Side-chain changes in a nanobody against a DUF4296 protein

Target, a DUF4296 domain-containing protein from Catalimonadaceae (possibly one domain of it): MRNLVIYFLIICFTGFACNTPDELIQRPANLLSKKQMTSLLIDLHLAEAKMSYTNVRSADSLEMLYRNYEYAIFEEHGVTDSAYFRSYEYYLDHMEQMEEIYTAVVDSFSVMNSQEKAKDLEIANR

Starting nanobody, numbered sequentially along its chain: QVQLQESGGGLVQAGGSLRLSCAASGSSGSIFAGGWYRQAPGKQREFVAISLGLLTIYAGSVKGRFTISRDNAKNTVYLQMNSLEPEDTAVYYCNVFIEKSFYWGQGTQVTVSA

Computed backbone of the complex, before any changes:
Amino acid sequence: MRNLVIYFLIICFTGFACNTPDELIQRPANLLSKKQMTSLLIDLHLAEAKMSYTNVRSADSLEMLYRNYEYAIFEEHGVTDSAYFRSYEYYLDHMEQMEEIYTAVVDSFSVMNSQEKAKDLEIANR
Amino acid sequence: QVQLQESGGGLVQAGGSLRLSCAASGSSGSIFAGGWYRQAPGKQREFVAISLGLLTIYAGSVKGRFTISRDNAKNTVYLQMNSLEPEDTAVYYCNVFIEKSFYWGQGTQVTVSA
């Protein structure tokens, strides 16, 4: 047991850039809730839809544009990119909770599509 | 019933490349999220990459070397693996979220020799 502690310290000392050499994926201190993750993913997908309007010329330019939207969305939600990515990694290791998040995102878009269809029918009726 | 068909694994020398494919069939829906996990002998299964629209996330150990992509018309997820190292040797599992459920592939062996 003392040898394992020394081994972890040696690994960090050698500069393999492991700040927390824990054997288990720990709950992040700033874990985003399932509701926060759902809201972020909804906004990220809406930003993706907006990008299809721009007719961006190359895959590299498209990816750079998406990163700019991503950063703006993180700022709007008051979330750092590291907190988002660590929370995402946590949920990827907790698939039942990730299933709840993905389902909520999918359901949100299904409701939006139905509301848009209902508005179109109301506009057509007089 | 949703079924996943994985392909593209095999034996490759260090520095080489492989492209994994995972095609979903038996569903009227589209893949919402598609990704890859891997498990080396004696280790826990670990996340490799996930694609959710244009959102992509990579494990730190593969970032810059692996590229996830997908073809929505074919309901297929790809993992392009470049600059392969012996440490990448594992069984690679496709994981997709489709019809509000997660589905797993059977696994494909990737072996990187020195």

The site was a helical surface rich in aromatic and aliphatic residues, interspersed with acidic ones. The binder's CDR1 lay against target H45 and Y102, its CDR2 reached E48, M51, Y66, F85 and Y88, and its CDR3 covered M95, M98, E99 and Y102. Framework residues met target L92 and M95. All structures and effects on binding came from computational prediction, and none was measured. Each variant was compared with the baseline, the best design up to that point.

A33W/L54Y/F97E was predicted to bind far worse. Binder A33 and F97 had both rested on target Y102, while L54 lay against E48, M51 and Y66. The variant could not be placed reliably. Putting a carboxylate at 97, beside target E99, may have been costly, but the substitutions could not be separated.

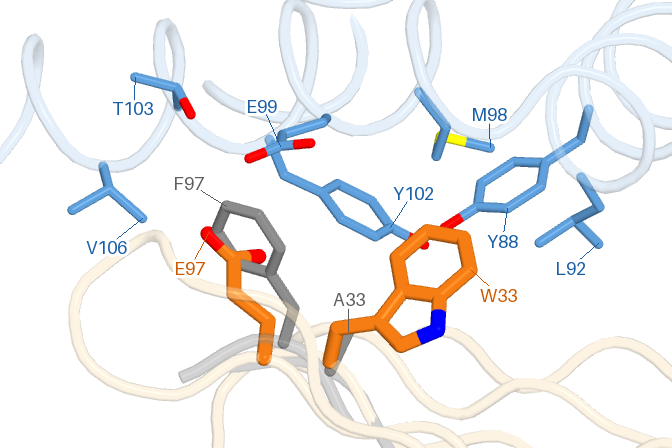
A33W and F97E overlaid on the baseline pose near target E99 and Y102, with old side chains gray, new ones orange and target residues blue. Here and below, any dashes link polar atoms that lie close in one sampled model; a bond that most other predictions lack is treated as absent in the text.

With F32I/F102W, predicted binding was much weaker. Binder F32 had covered target H45, Y102, V105 and V106, and binder F102 had sat on M95, M98, E99 and Y102. Two aromatic contacts were reshaped at once, and no dependable pose remained to show which mattered.

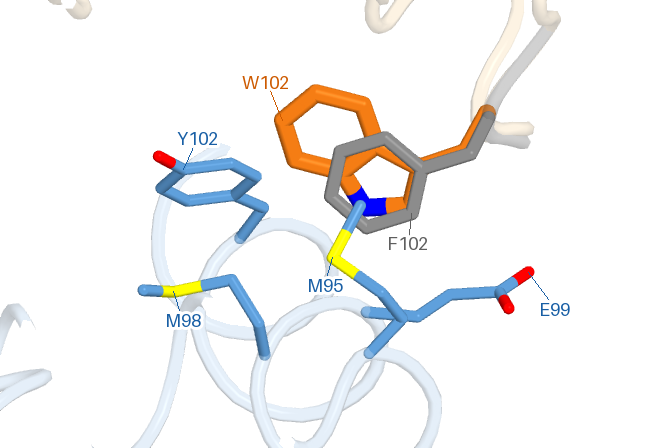
F102W overlaid on the baseline pose beside target M95, M98, E99 and Y102.

L54N/I57V/F102L decreased predicted affinity sharply. The old side chains had packed on target M51 and Y66, on F85 and Y88, and on M95 and M98, respectively. The new complex was unresolved, but each substitution removed nonpolar surface, a plausible common cause.

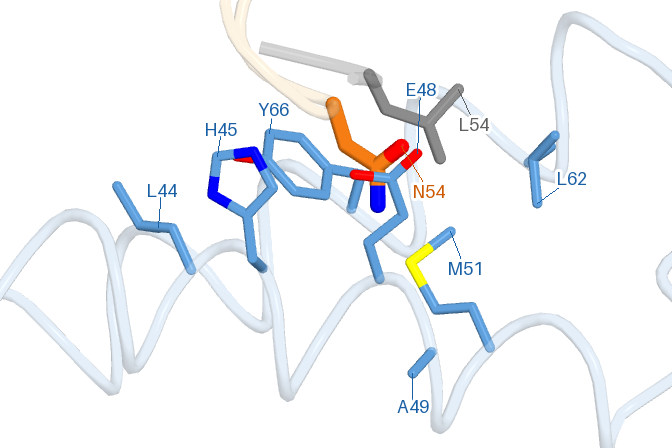
L54N overlaid on the baseline pose near target E48, M51 and Y66.

L54F alone left predicted binding about the same. The phenylalanine kept leucine's packing on target E48, M51 and Y66, but the pose shifted, the backbone hydrogen bond to E48 disappeared, and binder I50 left target Y88. The site apparently accepted a ring without any net gain, and the baseline was retained.

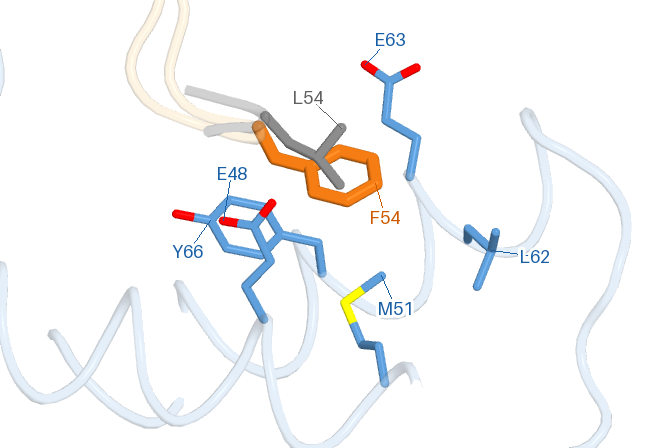
L54F beside target E48, M51 and Y66, with the old binder overlaid on the new pose.

L55N/F97K was computed to be strongly unfavorable. Binder L55 had packed on target Y84 and Y88, and F97 on E99 and Y102. Both nonpolar contacts with tyrosine rings gave way to polar side chains, and the binder's placement became uncertain.

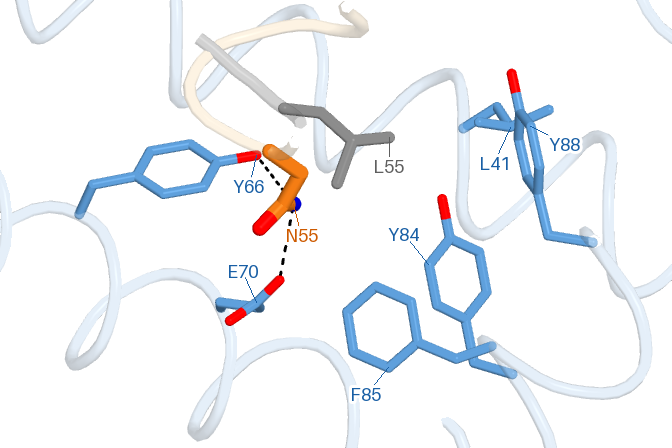
L55N near target Y84, F85 and Y88.

The modelled interaction became far weaker with S101Q/F102Y. Binder S101 had only grazed target E99, whereas F102 lay on the M95 and M98 patch. A hydroxyl may be hard to accommodate there, although the lack of a credible pose and the accompanying glutamine left that open.

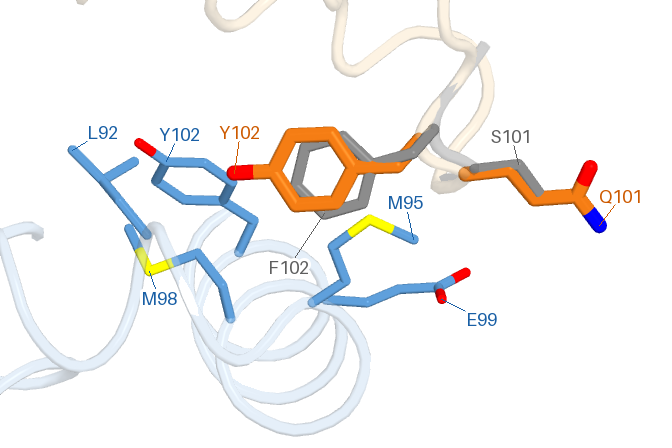
S101Q and F102Y near target M95, M98, E99 and Y102.

L52I/G53L/L54K was predicted to bind worse. Binder I52 kept target Y102 but lost L41 and H45, while L53 picked up H45. K54 packed on target E48 without forming a salt bridge, giving up M51, Y66 and the backbone hydrogen bond. Binder F32 also left H45, and I50 left Y88. The loop seemed to surrender more packing than it gained.

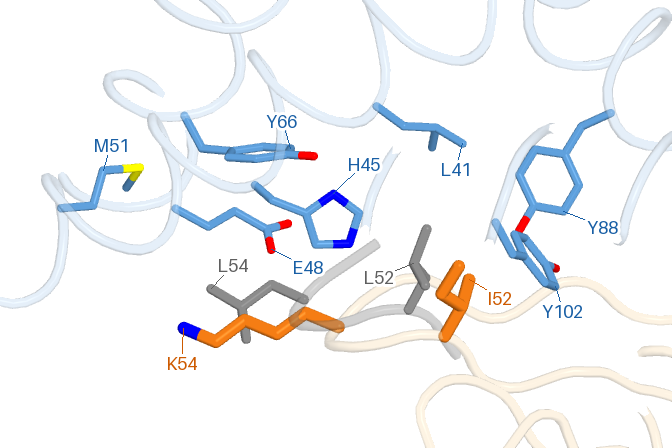
L52I and L54K among target L41, H45, E48, M51 and Y66.

F32P/L52Y/G53N weakened predicted binding greatly. Binder F32 and L52 had shared target H45 and Y102, with G53 just reaching E48. No reliable complex emerged. Adding a proline and removing a glycine could have restricted both loops, besides changing their packing.

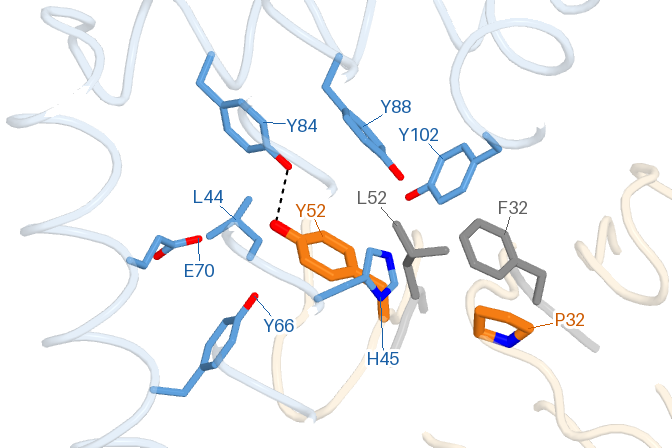
F32P and L52Y near target H45, Y88 and Y102.

A33R alone was predicted to bind far worse. The binder's alanine had fitted against target Y102, and the variant had no well-defined pose. A long, charged side chain probably did not fit that spot in this arrangement.

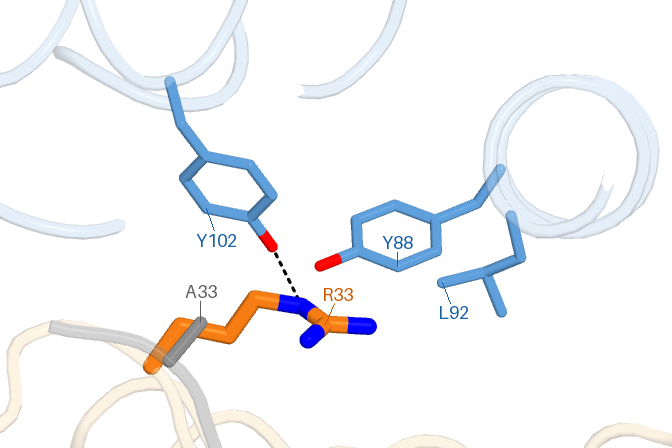
A33R near target Y88, L92 and Y102.

L54F/I57L increased predicted affinity and became the baseline. Binder F54 kept the backbone hydrogen bond to target E48 and the packing on E48, M51 and Y66, and extended to L62. L57 touched F85 and Y88, as isoleucine had. Since L54F alone had been neutral, the change in branching at 57 probably helped, on its own or by letting the ring seat better.

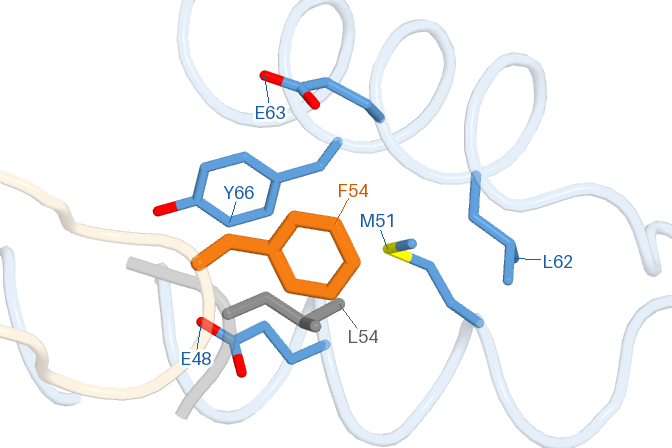
L54F against target E48, M51, L62, E63 and Y66.

F102W on this baseline was computed to be highly unfavorable. The binder's phenylalanine had occupied the patch formed by target M95, M98, E99 and Y102. With tryptophan the placement was uncertain, suggesting that the larger ring did not suit the existing geometry.

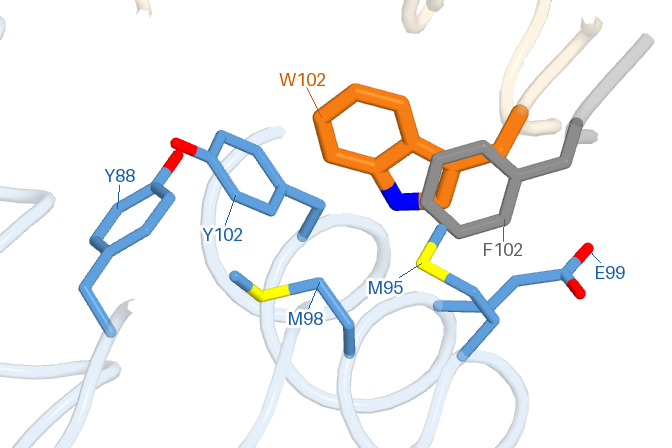
F102W beside target M95, M98, E99 and Y102.

A33R, repeated on this baseline, again made predicted binding much weaker. It replaced the small contact with target Y102 and gave no trustworthy pose, so the CDR2 changes had evidently not made room for arginine.

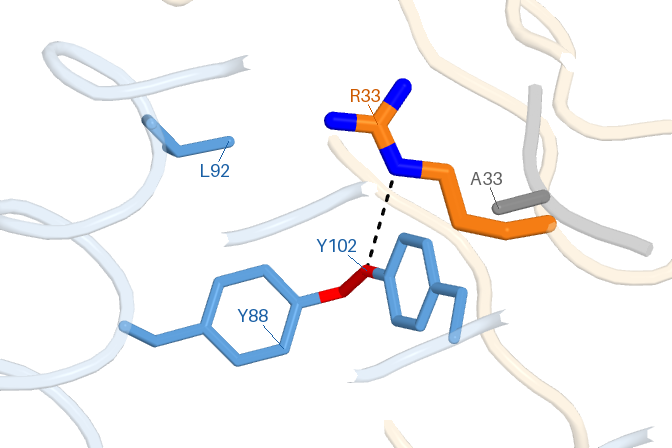
A33R beside target Y88, L92 and Y102.

A33R/L55S/F102W was predicted to bind better and was carried forward. The pose shifted, and binder R33 formed a salt bridge with target E48 in place of alanine's contact with Y102. Binder L55 had packed on target F85 and Y88; S55 kept F85 and hydrogen-bonded to R67. W102 covered the same residues as the phenylalanine before it. In the framework, Y37 gained packing on target L92, and F47 gained E89 and a backbone hydrogen bond to D93, while CDR1's F32 lost target Y102, V105 and V106.

A33R and F102W had each been strongly unfavorable alone in the predictions, so their value depended on context. The smaller serine may have allowed a repositioning that accommodated both, but L55S was never tested separately.

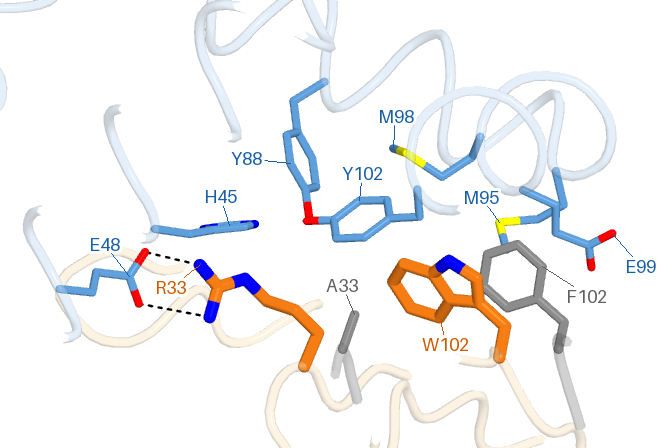
A33R and F102W with target E48, M95, M98, E99 and Y102.

F32I strengthened the modelled interaction further and joined the baseline. Of its earlier partners, binder F32 had retained only target H45, which isoleucine scarcely reached. Meanwhile, binder R33 gained a hydrogen bond to target Y88. Removing a largely idle ring may have let the neighboring arginine settle, an opportunity the starting design did not offer.

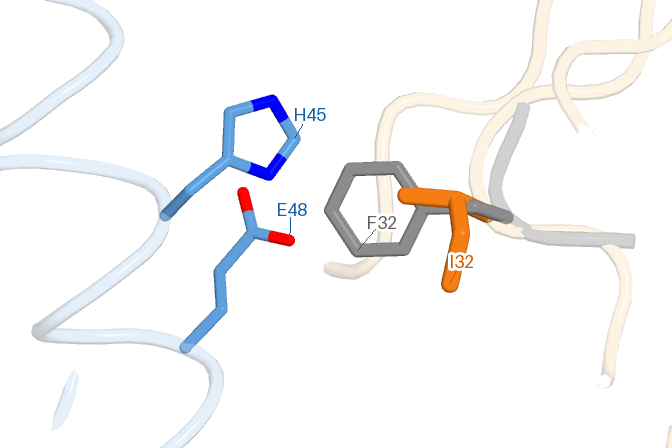
F32I near target H45 and E48.

W102N caused a large decrease in predicted affinity. The binder's tryptophan had spanned target M95, M98, E99 and Y102, and the variant could not be positioned with confidence. A short amide presumably could not replace that broad contact with methionines and an aromatic ring.

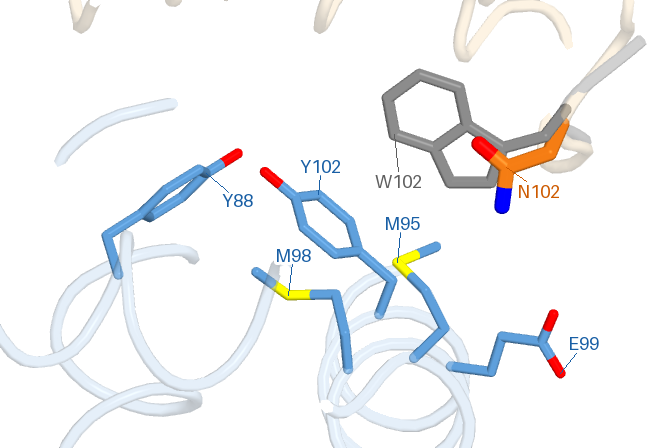
W102N beside target M95, M98, E99 and Y102.

F97K alone was predicted to bind far worse, and its pose was indeterminate. Binder F97 had packed on target Y102. Together with the earlier variants carrying glutamate or lysine here, this suggested that neither charge could stand in for the ring.

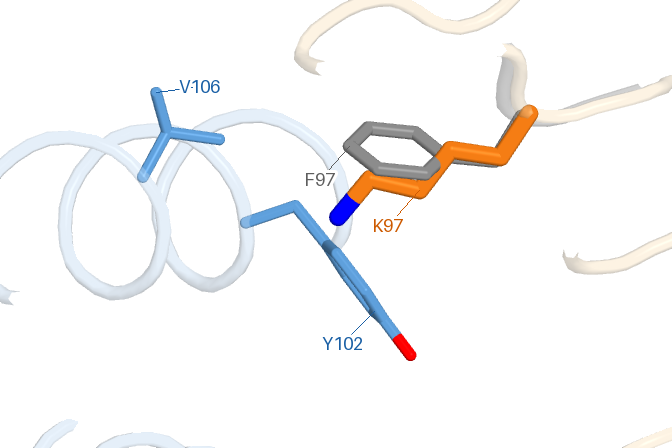
F97K overlaid on the baseline pose near target Y102 and V106.

Predicted binding was far weaker with I32L/L52P. Binder I32 had been marginal to the interface, but L52 by then packed on target F85 and Y88. Proline could have removed that contact and distorted CDR2, making it the likelier cause, though no reliable structure confirmed this.

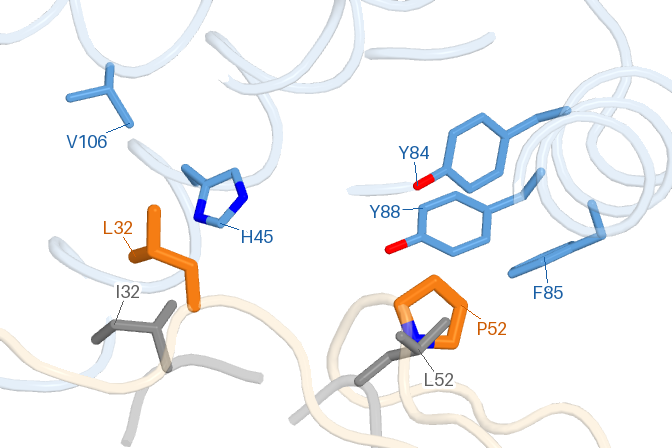
I32L and L52P near target H45, F85 and Y88.

F54T/K100L/W102F was computed to be very unfavorable. Binder F54 had packed on target M51, L62, E63 and Y66, with a backbone hydrogen bond to R67. K100 had touched target V106, and W102 the methionine patch. Shrinking two large contacts together may explain the loss of a defined pose, but no substitution was isolated.

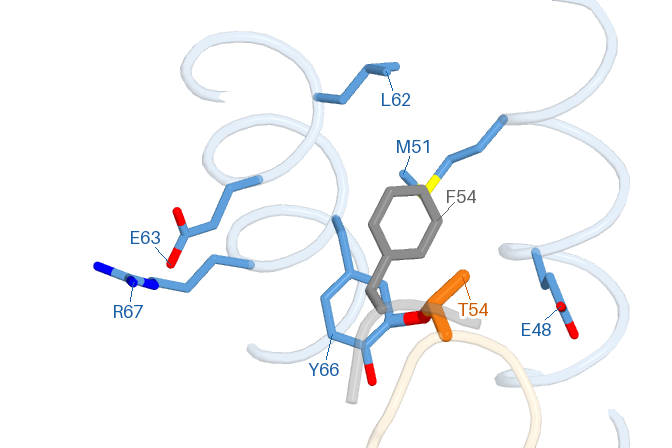
F54T among target M51, L62, E63, Y66 and R67.

The best design carried F32I/A33R/L54F/L55S/I57L/F102W. It was predicted to bind far better than the starting nanobody, with a confidently modelled interface.

Final sequence: QVQLQESGGGLVQAGGSLRLSCAASGSSGSIIRGGWYRQAPGKQREFVAISLGFSTLYAGSVKGRFTISRDNAKNTVYLQMNSLEPEDTAVYYCNVFIEKSWYWGQGTQVTVSA

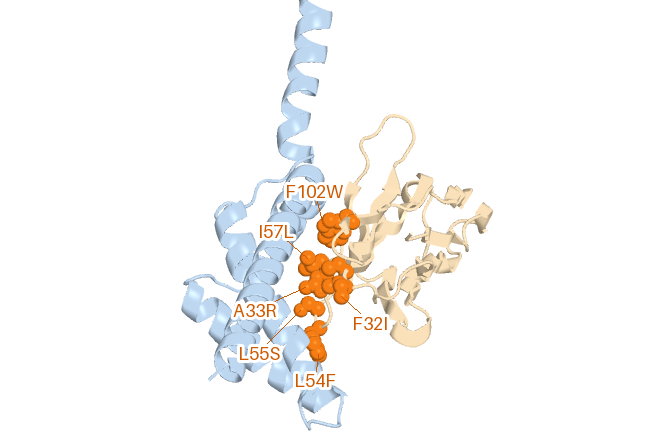
The whole final complex, with the target pale blue, the binder pale orange and the side chains that differ from the start as orange spheres.

The predictions favored a binder that covered several nonpolar patches. Binder 102 needed a large aromatic side chain over target M95, M98, E99 and Y102, with tryptophan favored only alongside R33 and S55. Phenylalanine suited binder 97 against target Y102, and binder 54 against M51, L62 and Y66. Leucines at binder 52 and 57 covered target F85 and Y88, while framework Y37, F47 and I50 gathered around target L92.

Polar residues were favored where they found specific partners: binder R33 with target E48 and Y88, and binder S55 with target R67. In that arrangement, isoleucine was preferred to phenylalanine at binder 32. The predictions argued against charge at 97, a small polar residue at 102, and introducing R33 or W102 singly. With less certainty, because other substitutions came along, they also disfavored polar or charged residues at 54 and proline at 32 or 52.